# Shaping a minibinder against a phosphopantetheinyl transferase

The target is a protein of the 4-phosphopantetheinyl transferase family from Myxococcia, possibly just one domain of it.

Target sequence: MIGNDVVDLGDPESRAEGRHPRFDERVFDEAERALIEASGQPERIRWLLWAAKESAYKAARKADPRTVFAPSRFHTERCADAWLTVGIGDRRFRVDVVMGAGHLHAVARGAADPPAAVHSAVARLPALATGSEAVRQLAIARLSRLLAVAPEELAIRREGRIPALWLRGSRSPADLSLSHHGRFVAFACRLP

The starting binder has 82 residues: MDKEELLESFKKIKKAENPKEFKKALRDFDMWAYDVLENFLKDPEISESEKEAFKKEFKEMLEEIEELIDKFIEKYPDFDFF

A model of the two together, with the target as the first chain:
Amino acid sequence: MIGNDVVDLGDPESRAEGRHPRFDERVFDEAERALIEASGQPERIRWLLWAAKESAYKAARKADPRTVFAPSRFHTERCADAWLTVGIGDRRFRVDVVMGAGHLHAVARGAADPPAAVHSAVARLPALATGSEAVRQLAIARLSRLLAVAPEELAIRREGRIPALWLRGSRSPADLSLSHHGRFVAFACRLP
Amino acid sequence: MDKEELLESFKKIKKAENPKEFKKALRDFDMWAYDVLENFLKDPEISESEKEAFKKEFKEMLEEIEELIDKFIEKYPDFDFF
């Protein structure tokens, strides 16, 4: 199961004045808050930990649709510069993080799942495009090249509440996650 | 937060006019909702009948939210709410 989350660090929602005053208390445990406070770049670490929880939630709910987004219940059990382990109950997720200019991108997979066949990308949102349109086009462009098919042979449409990949009218077994925030769109996909 | 703030958060979900606002309101609600419920149920100064009444109200809010999610998904089939 795969999840992803992109954060635009320059978006008004990512700034201190756009946060609830008790945001850190509600989202993060004591160890996580200590990581934020100890950092030379606390805003980057705050959103890194947030994106890790969000991406892990997206992966978790595919396995259990009753999973709710309650960030305080997703705990960082290990944090390194480029990856984390996030736990909820007895389930564990490996989250890989890429820091970009003004954004970050987290990709979560089950901790026991091999990293092979995971593909991801981030792009800026084009002028005049919606986030949904742009992220689908990004995913189709990258996946059509990886699968060696024409882009017209791929479609992304919802199966229930989850985006799914369709190849020539049939449901692909690929596991797809889409994300959009501010000026950025991102996807992650695990191929079988 | 407290029960009153949770109810205001629920009202924001109901007032949402576009899928971006709806998604944000859902996430804000989910962030606080279960902590508010747990703190209410742990409070020794709140009666068992009040606790049961709030559990019922909370369940009803969740049921209404599920209906709104389905409505928004139907209206905006290409938008990614999750």

The target's site is rich in arginine. One side presents Arg26 and Arg73 among Trp50, Val68, Phe69 and Ala70, and faces the binder's second helix. The other presents Arg136, Arg158 and Arg161 to the third helix and tail.

All structures and binding outcomes here come from computer prediction, not measurement. Each step makes swaps in the incumbent, the best binder so far, and is compared with it.

## Step 1

With serine in place of Met1 and histidine in place of Asp30, the modelled interaction gets stronger. His30 rests on the target's Phe69 as the aspartate did, and a ring may suit that aromatic neighbour better. Ser1 makes no lasting contact, but nearby Asp2 and Glu5 gain salt bridges to the target's Arg22 and Arg26. Both swaps carry forward.

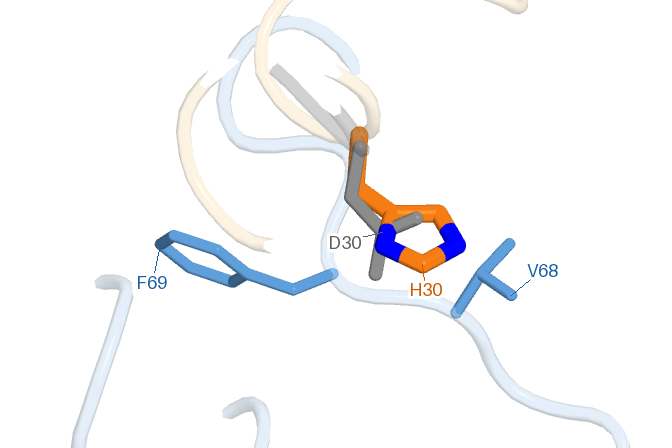
Histidine in place of Asp30 near target Val68 and Phe69, with the old side chain gray, the new one orange and the target's residues blue. The close-ups each come from a single predicted structure, whose polar contacts are dashed; the text follows the consensus of the predictions, so the two can differ.

## Step 2

Arginine in place of Lys23, lysine in place of Arg27, serine in place of Asp35 and aspartate in place of Glu38 are together predicted to be beneficial. Arg23 reaches the target's His180, hydrogen bonding to its backbone, while Lys27 largely lets go of target Trp50 and Glu54. Position 35 shifts from target Ser72 to Arg26, and Asp38 keeps the salt bridge to target Arg73. All four stay, with their separate contributions unknown.

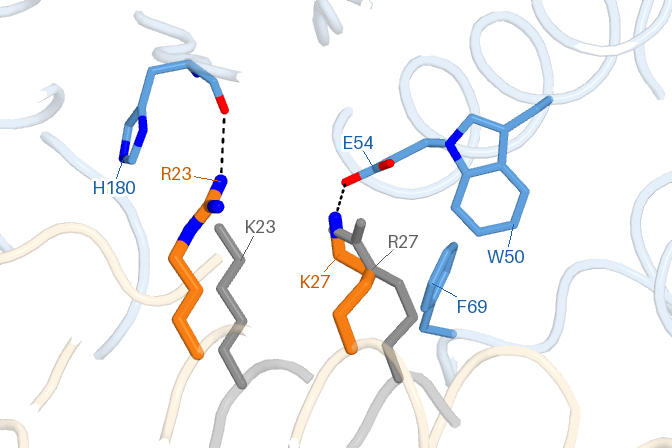
Lysine in place of Arg27 and arginine in place of Lys23, with target Trp50, Glu54, Phe69 and His180.

## Step 3

Given glutamine in place of Trp32 and phenylalanine in place of Tyr34, the design is predicted to bind better. Gln32 lies against the target's Arg26, as tryptophan did, and adds a hydrogen bond, which may explain the gain. Phe34 covers target Val68, Ala70 and Arg73 without needing tyrosine's hydroxyl. This becomes the incumbent.

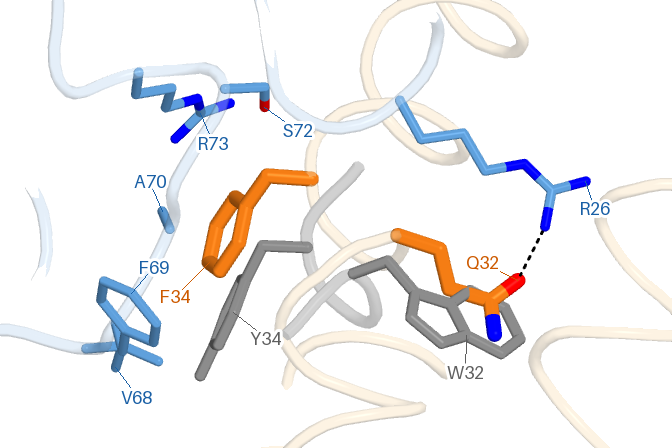
Phenylalanine in place of Tyr34 and glutamine in place of Trp32, with target Arg26, Val68, Ala70 and Arg73.

## Step 4

Glutamate in place of both Gln32 and Phe34 makes the modelled interaction much weaker. The acids form salt bridges with the target's Arg26 and Arg73, but position 34 leaves target Val68, and the binder's Asp38 loses its own bridge to Arg73. Added charge pairs may be poor compensation for nonpolar packing. The incumbent stands.

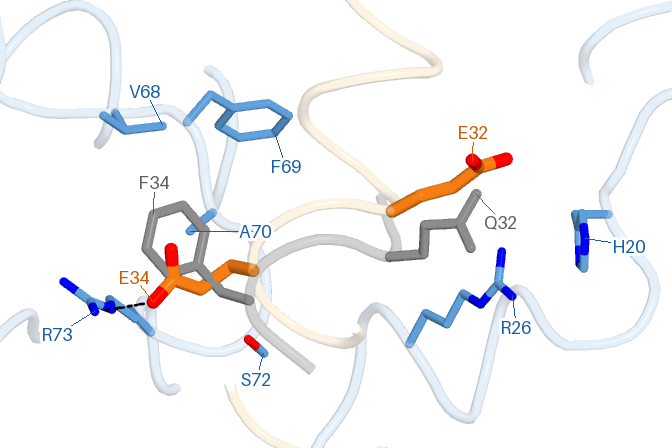
Glutamate in place of Phe34 and Gln32, with target Arg26, Val68, Ala70 and Arg73.

## Step 5

With glutamate in place of Gln32, lysine in place of Ile69, tyrosine in place of Asp70 and serine in place of Phe79, the design is far less likely to bind, by the model. The target's Arg161 loses isoleucine's packing and aspartate's salt bridge, and faces a positive lysine instead. That is a plausible cause, although Glu32, again paired with target Arg26, could contribute. None is kept.

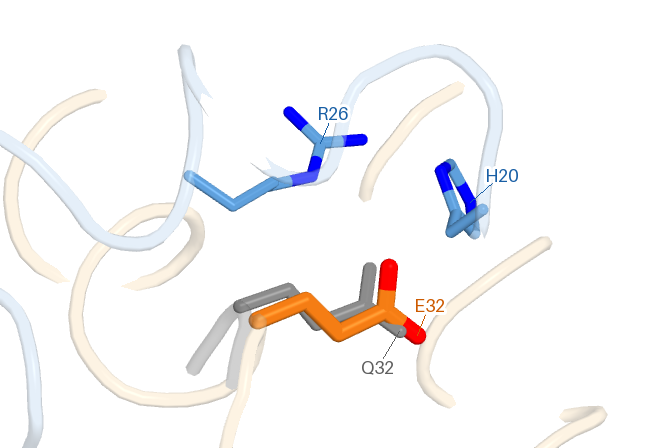
Glutamate in place of Gln32, beside target His20 and Arg26.

## Step 6

Threonine in place of Asn18 and glycine in place of Ser35 are predicted to be strongly deleterious. Neither residue at 18 holds the target. Gly35 gives up most of serine's contact with target Arg26 and Ser72, and glycine can loosen a helix, but these small changes leave the size of the drop unexplained. Both are dropped.

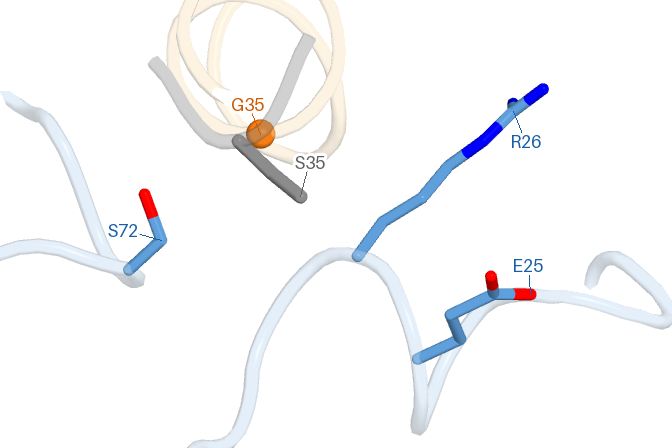
Glycine in place of Ser35, with target Glu25, Arg26 and Ser72.

## Step 7

The design with glutamate in place of Lys27, tyrosine in place of Phe34, glycine in place of Asp70 and phenylalanine in place of Ile73 is predicted to bind worse. Tyr34 preserves the ring's contacts. Glu27, however, brings negative charge near the target's Glu13 and Glu54, while Gly70 and Phe73 both lose hold of target Arg161. Either change could hurt, and the incumbent remains.

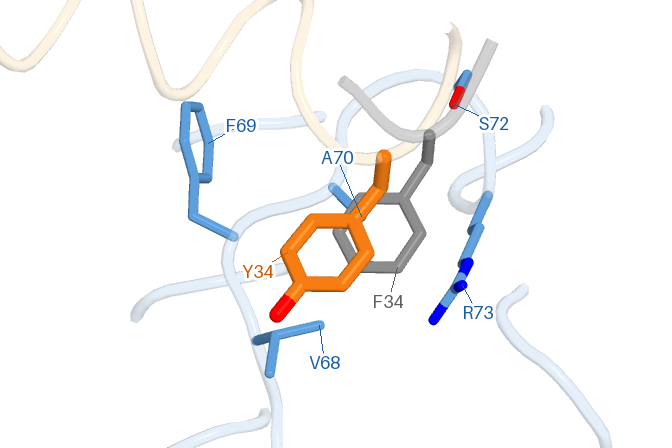
Tyrosine in place of Phe34, with target Val68, Ala70 and Arg73.

## Step 8

The modelled interaction gets weaker with aspartate in place of Phe34 and leucine in place of Asp78. Leu78 keeps a backbone hydrogen bond to the target's Ser132 and adds contact with its Arg136. Asp34 trades the ring's packing for a salt bridge to target Arg73, which, as in step 4, seems a poor exchange. Neither stays.

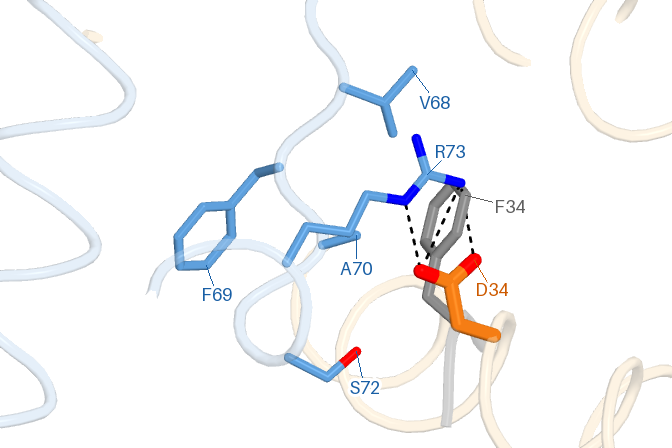
Aspartate in place of Phe34, with target Val68, Ala70 and Arg73.

## Step 9

Valine in place of Asp38 and threonine in place of Asp78 leave the design much less likely to bind, by the model. Thr78 retains the backbone bond to the target's Ser132. Valine cannot pair with target Arg73, and the binder's Phe34 slips off target Val68, so position 38 is the likelier culprit. The incumbent holds.

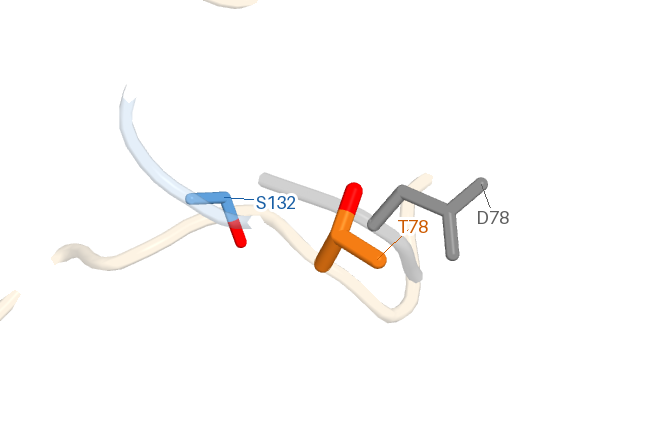
Threonine in place of Asp78, beside target Ser132.

## Step 10

Serine in place of Lys27, tyrosine in place of Leu62, tryptophan in place of Tyr76 and arginine in place of Asp80 are jointly predicted to be neutral. Ser27 leaves the target's Trp50, Arg80 abandons target Ser132 and Arg136, and Trp76 finds no steady partner. Tyr62 may compensate by leaning on target Val68 and hydrogen bonding to the backbone of target Phe69. The incumbent is unchanged.

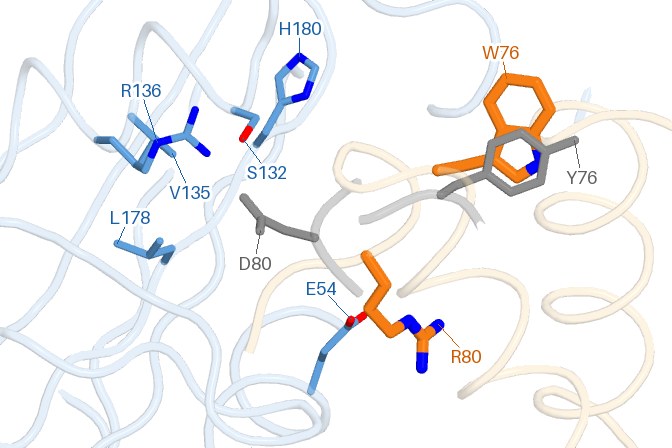
Arginine in place of Asp80 and tryptophan in place of Tyr76, with target Glu54, Ser132 and Arg136.

## Step 11

With glutamate in place of Asp38 and lysine in place of Glu66, the design is predicted to bind far worse. Glu38 still pairs with the target's Arg73. Reversing the charge at 66 removes a salt bridge and a backbone hydrogen bond to target Arg161, making it the more probable cause. Both are discarded.

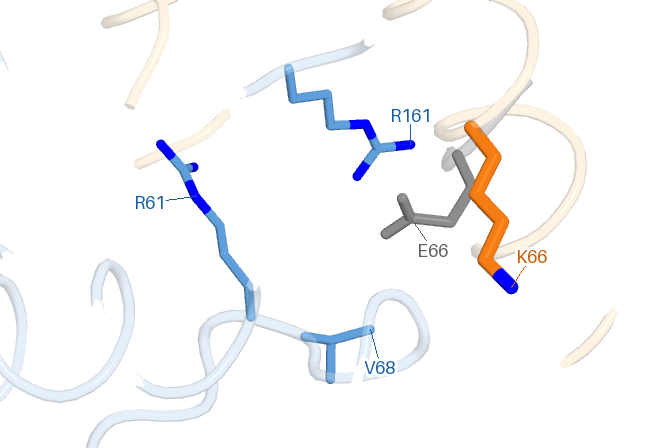
Lysine in place of Glu66, with target Arg61, Val68 and Arg161.

## Step 12

Tyrosine in place of Asp38 and glutamate in place of Asp80 make the modelled interaction much weaker. Glu80 loses the target's Ser132 but keeps the bridge to its Arg136. Tyr38, like valine earlier, leaves target Arg73 without this acidic partner, which again suggests that the charge matters. Neither carries forward.

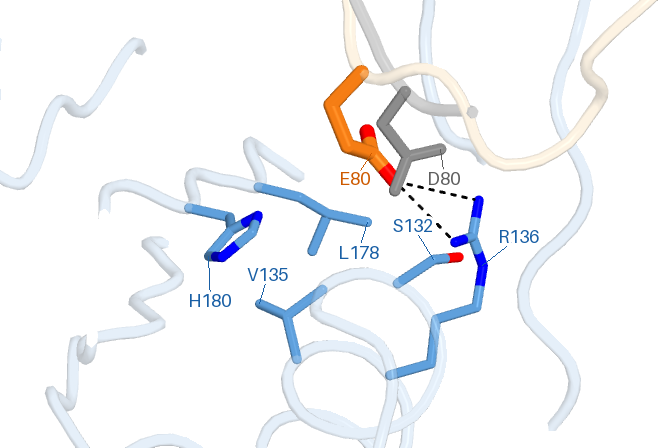
Glutamate in place of Asp80, with target Ser132, Arg136 and Leu178.

## Step 13

Tyrosine in place of both Ile73 and Phe79 makes the design more likely to bind, by the model. Tyr73 keeps contact with the target's Arg158 and Arg161, and aromatic rings can stack favorably against arginine. Tyr79 loses a backbone bond to Arg158, while the binder's Arg23 regains target His180. The contacts do not single out a cause. This is the new incumbent.

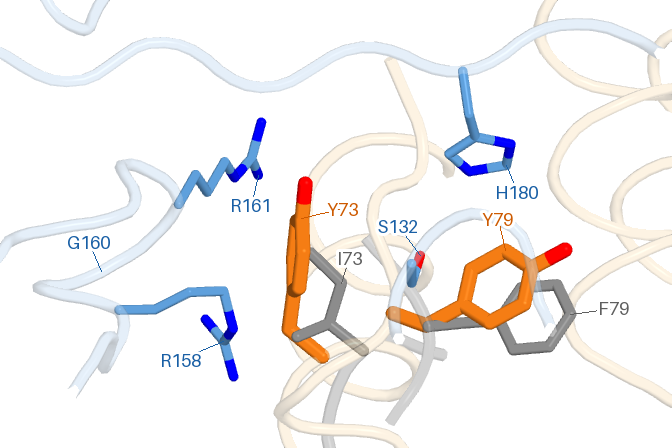
Tyrosine in place of Ile73 and Phe79, with target Ser132, Arg158 and Arg161.

## Step 14

Serine in place of Glu5 and asparagine in place of Gln32 are predicted to be deleterious. Ser5 loses glutamate's hydrogen bond to the target's His20 and its salt bridge to target Arg26. The shorter Asn32 still hydrogen bonds to Arg26 but no longer lies against it. A looser hold there probably costs the design, and the incumbent stays.

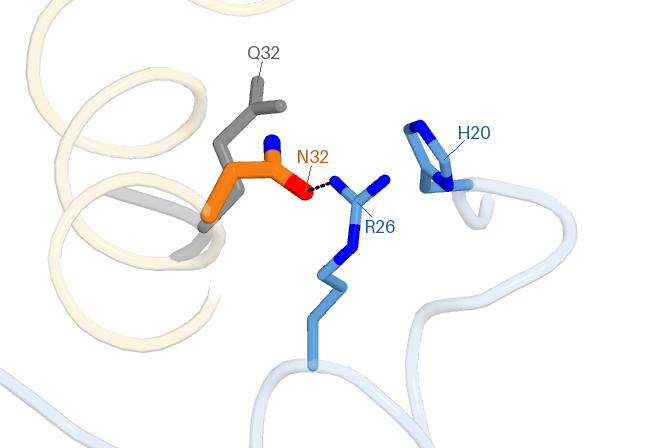
Asparagine in place of Gln32, beside target His20 and Arg26.

## Step 15

With glycine in place of Gln32 and glutamate in place of Asp38, the modelled interaction hardly changes. Gly32 only grazes the target's Arg26, but the binder's Met31 now contacts it, perhaps filling in. Glu38 keeps the bridge to target Arg73, so either acid appears to serve. The incumbent is retained.

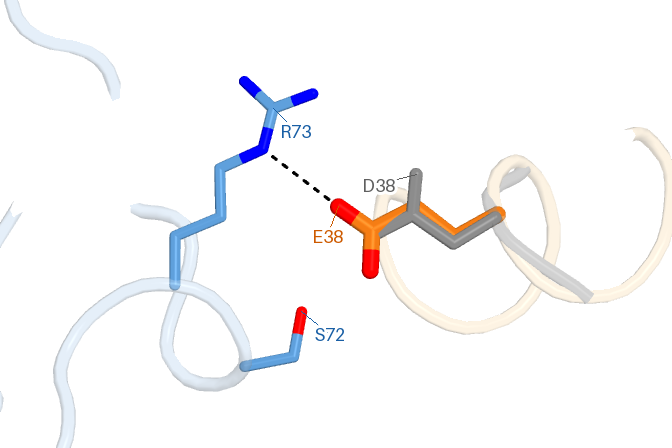
Glutamate in place of Asp38, with target Ser72 and Arg73.

## Step 16

Methionine in place of Gln32 and glycine in place of Ser35 give a design predicted to bind about as well. Met32 rests on the target's Arg26 without a hydrogen bond. Gly35 sheds contacts as in step 6, so glycine there is not always costly; a new hydrogen bond from the binder's Asn39 to target Glu25 may help. Neither swap is adopted.

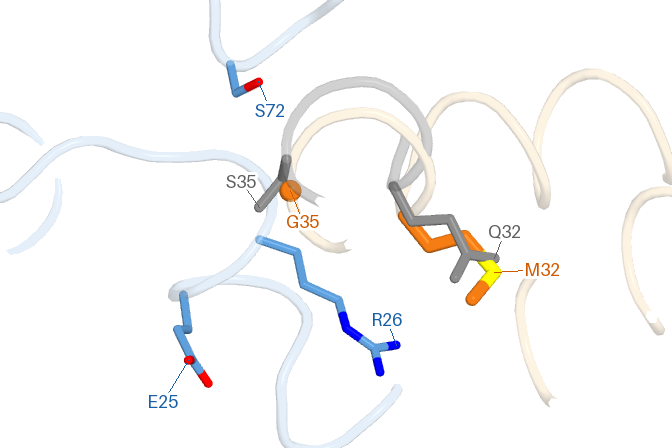
Glycine in place of Ser35 and methionine in place of Gln32, with target Glu25, Arg26 and Ser72.

## Step 17

With threonine in place of Arg23 and glutamate in place of Tyr73, the design is predicted to bind worse. Glu73 stays against the target's Arg158 and Arg161, even adding a salt bridge to the latter, but Thr23 loses target His180. That loss or the missing ring may outweigh the new pairing. Both are set aside.

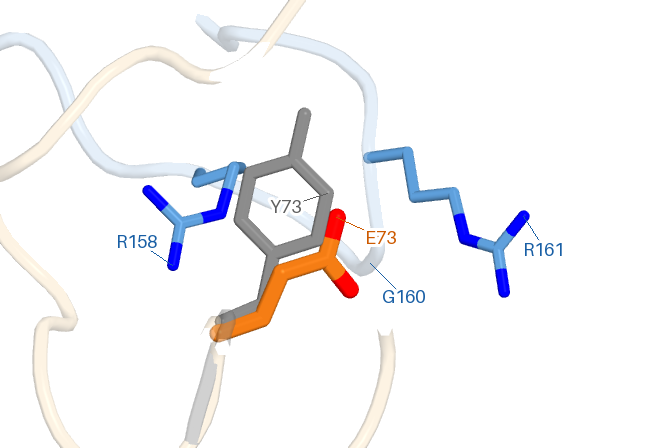
Glutamate in place of Tyr73, with target Arg158 and Arg161.

## What this target wants

The best design is that of step 13, which also carries the swaps from steps 1 to 3. It is predicted to bind far better than the start, with a confidently modelled interface.

Final sequence: SDKEELLESFKKIKKAENPKEFRKALKDFHMQAFSVLDNFLKDPEISESEKEAFKKEFKEMLEEIEELIDKFYEKYPDYDFF

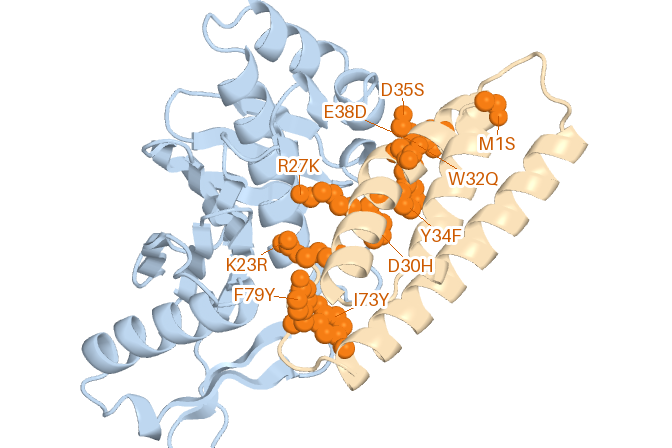
The final complex, with the target pale blue, the binder pale orange and side chains that differ from the start as orange spheres.

The predictions favor well-placed acids facing the target's arginines: binder position 38 for Arg73, 66 and 70 for Arg161, and 2 and 5 for Arg26. They also favor packing, with an aromatic ring at binder position 34 over target Val68 and Ala70, methionine at 31 against target Trp50, and isoleucine at 69 and tyrosine at 73 beside target Arg161. A long arginine at 23 reaches target His180. Positions 32 and 80 appear more forgiving.

The predictions disfavor designs that remove the acid at 38, put lysine near target Arg161, or put an acid at 27 or 34. Because swaps always came in groups, these preferences are inferences, but they suggest that even on this positively charged surface a new salt bridge is not worth sacrificing good packing.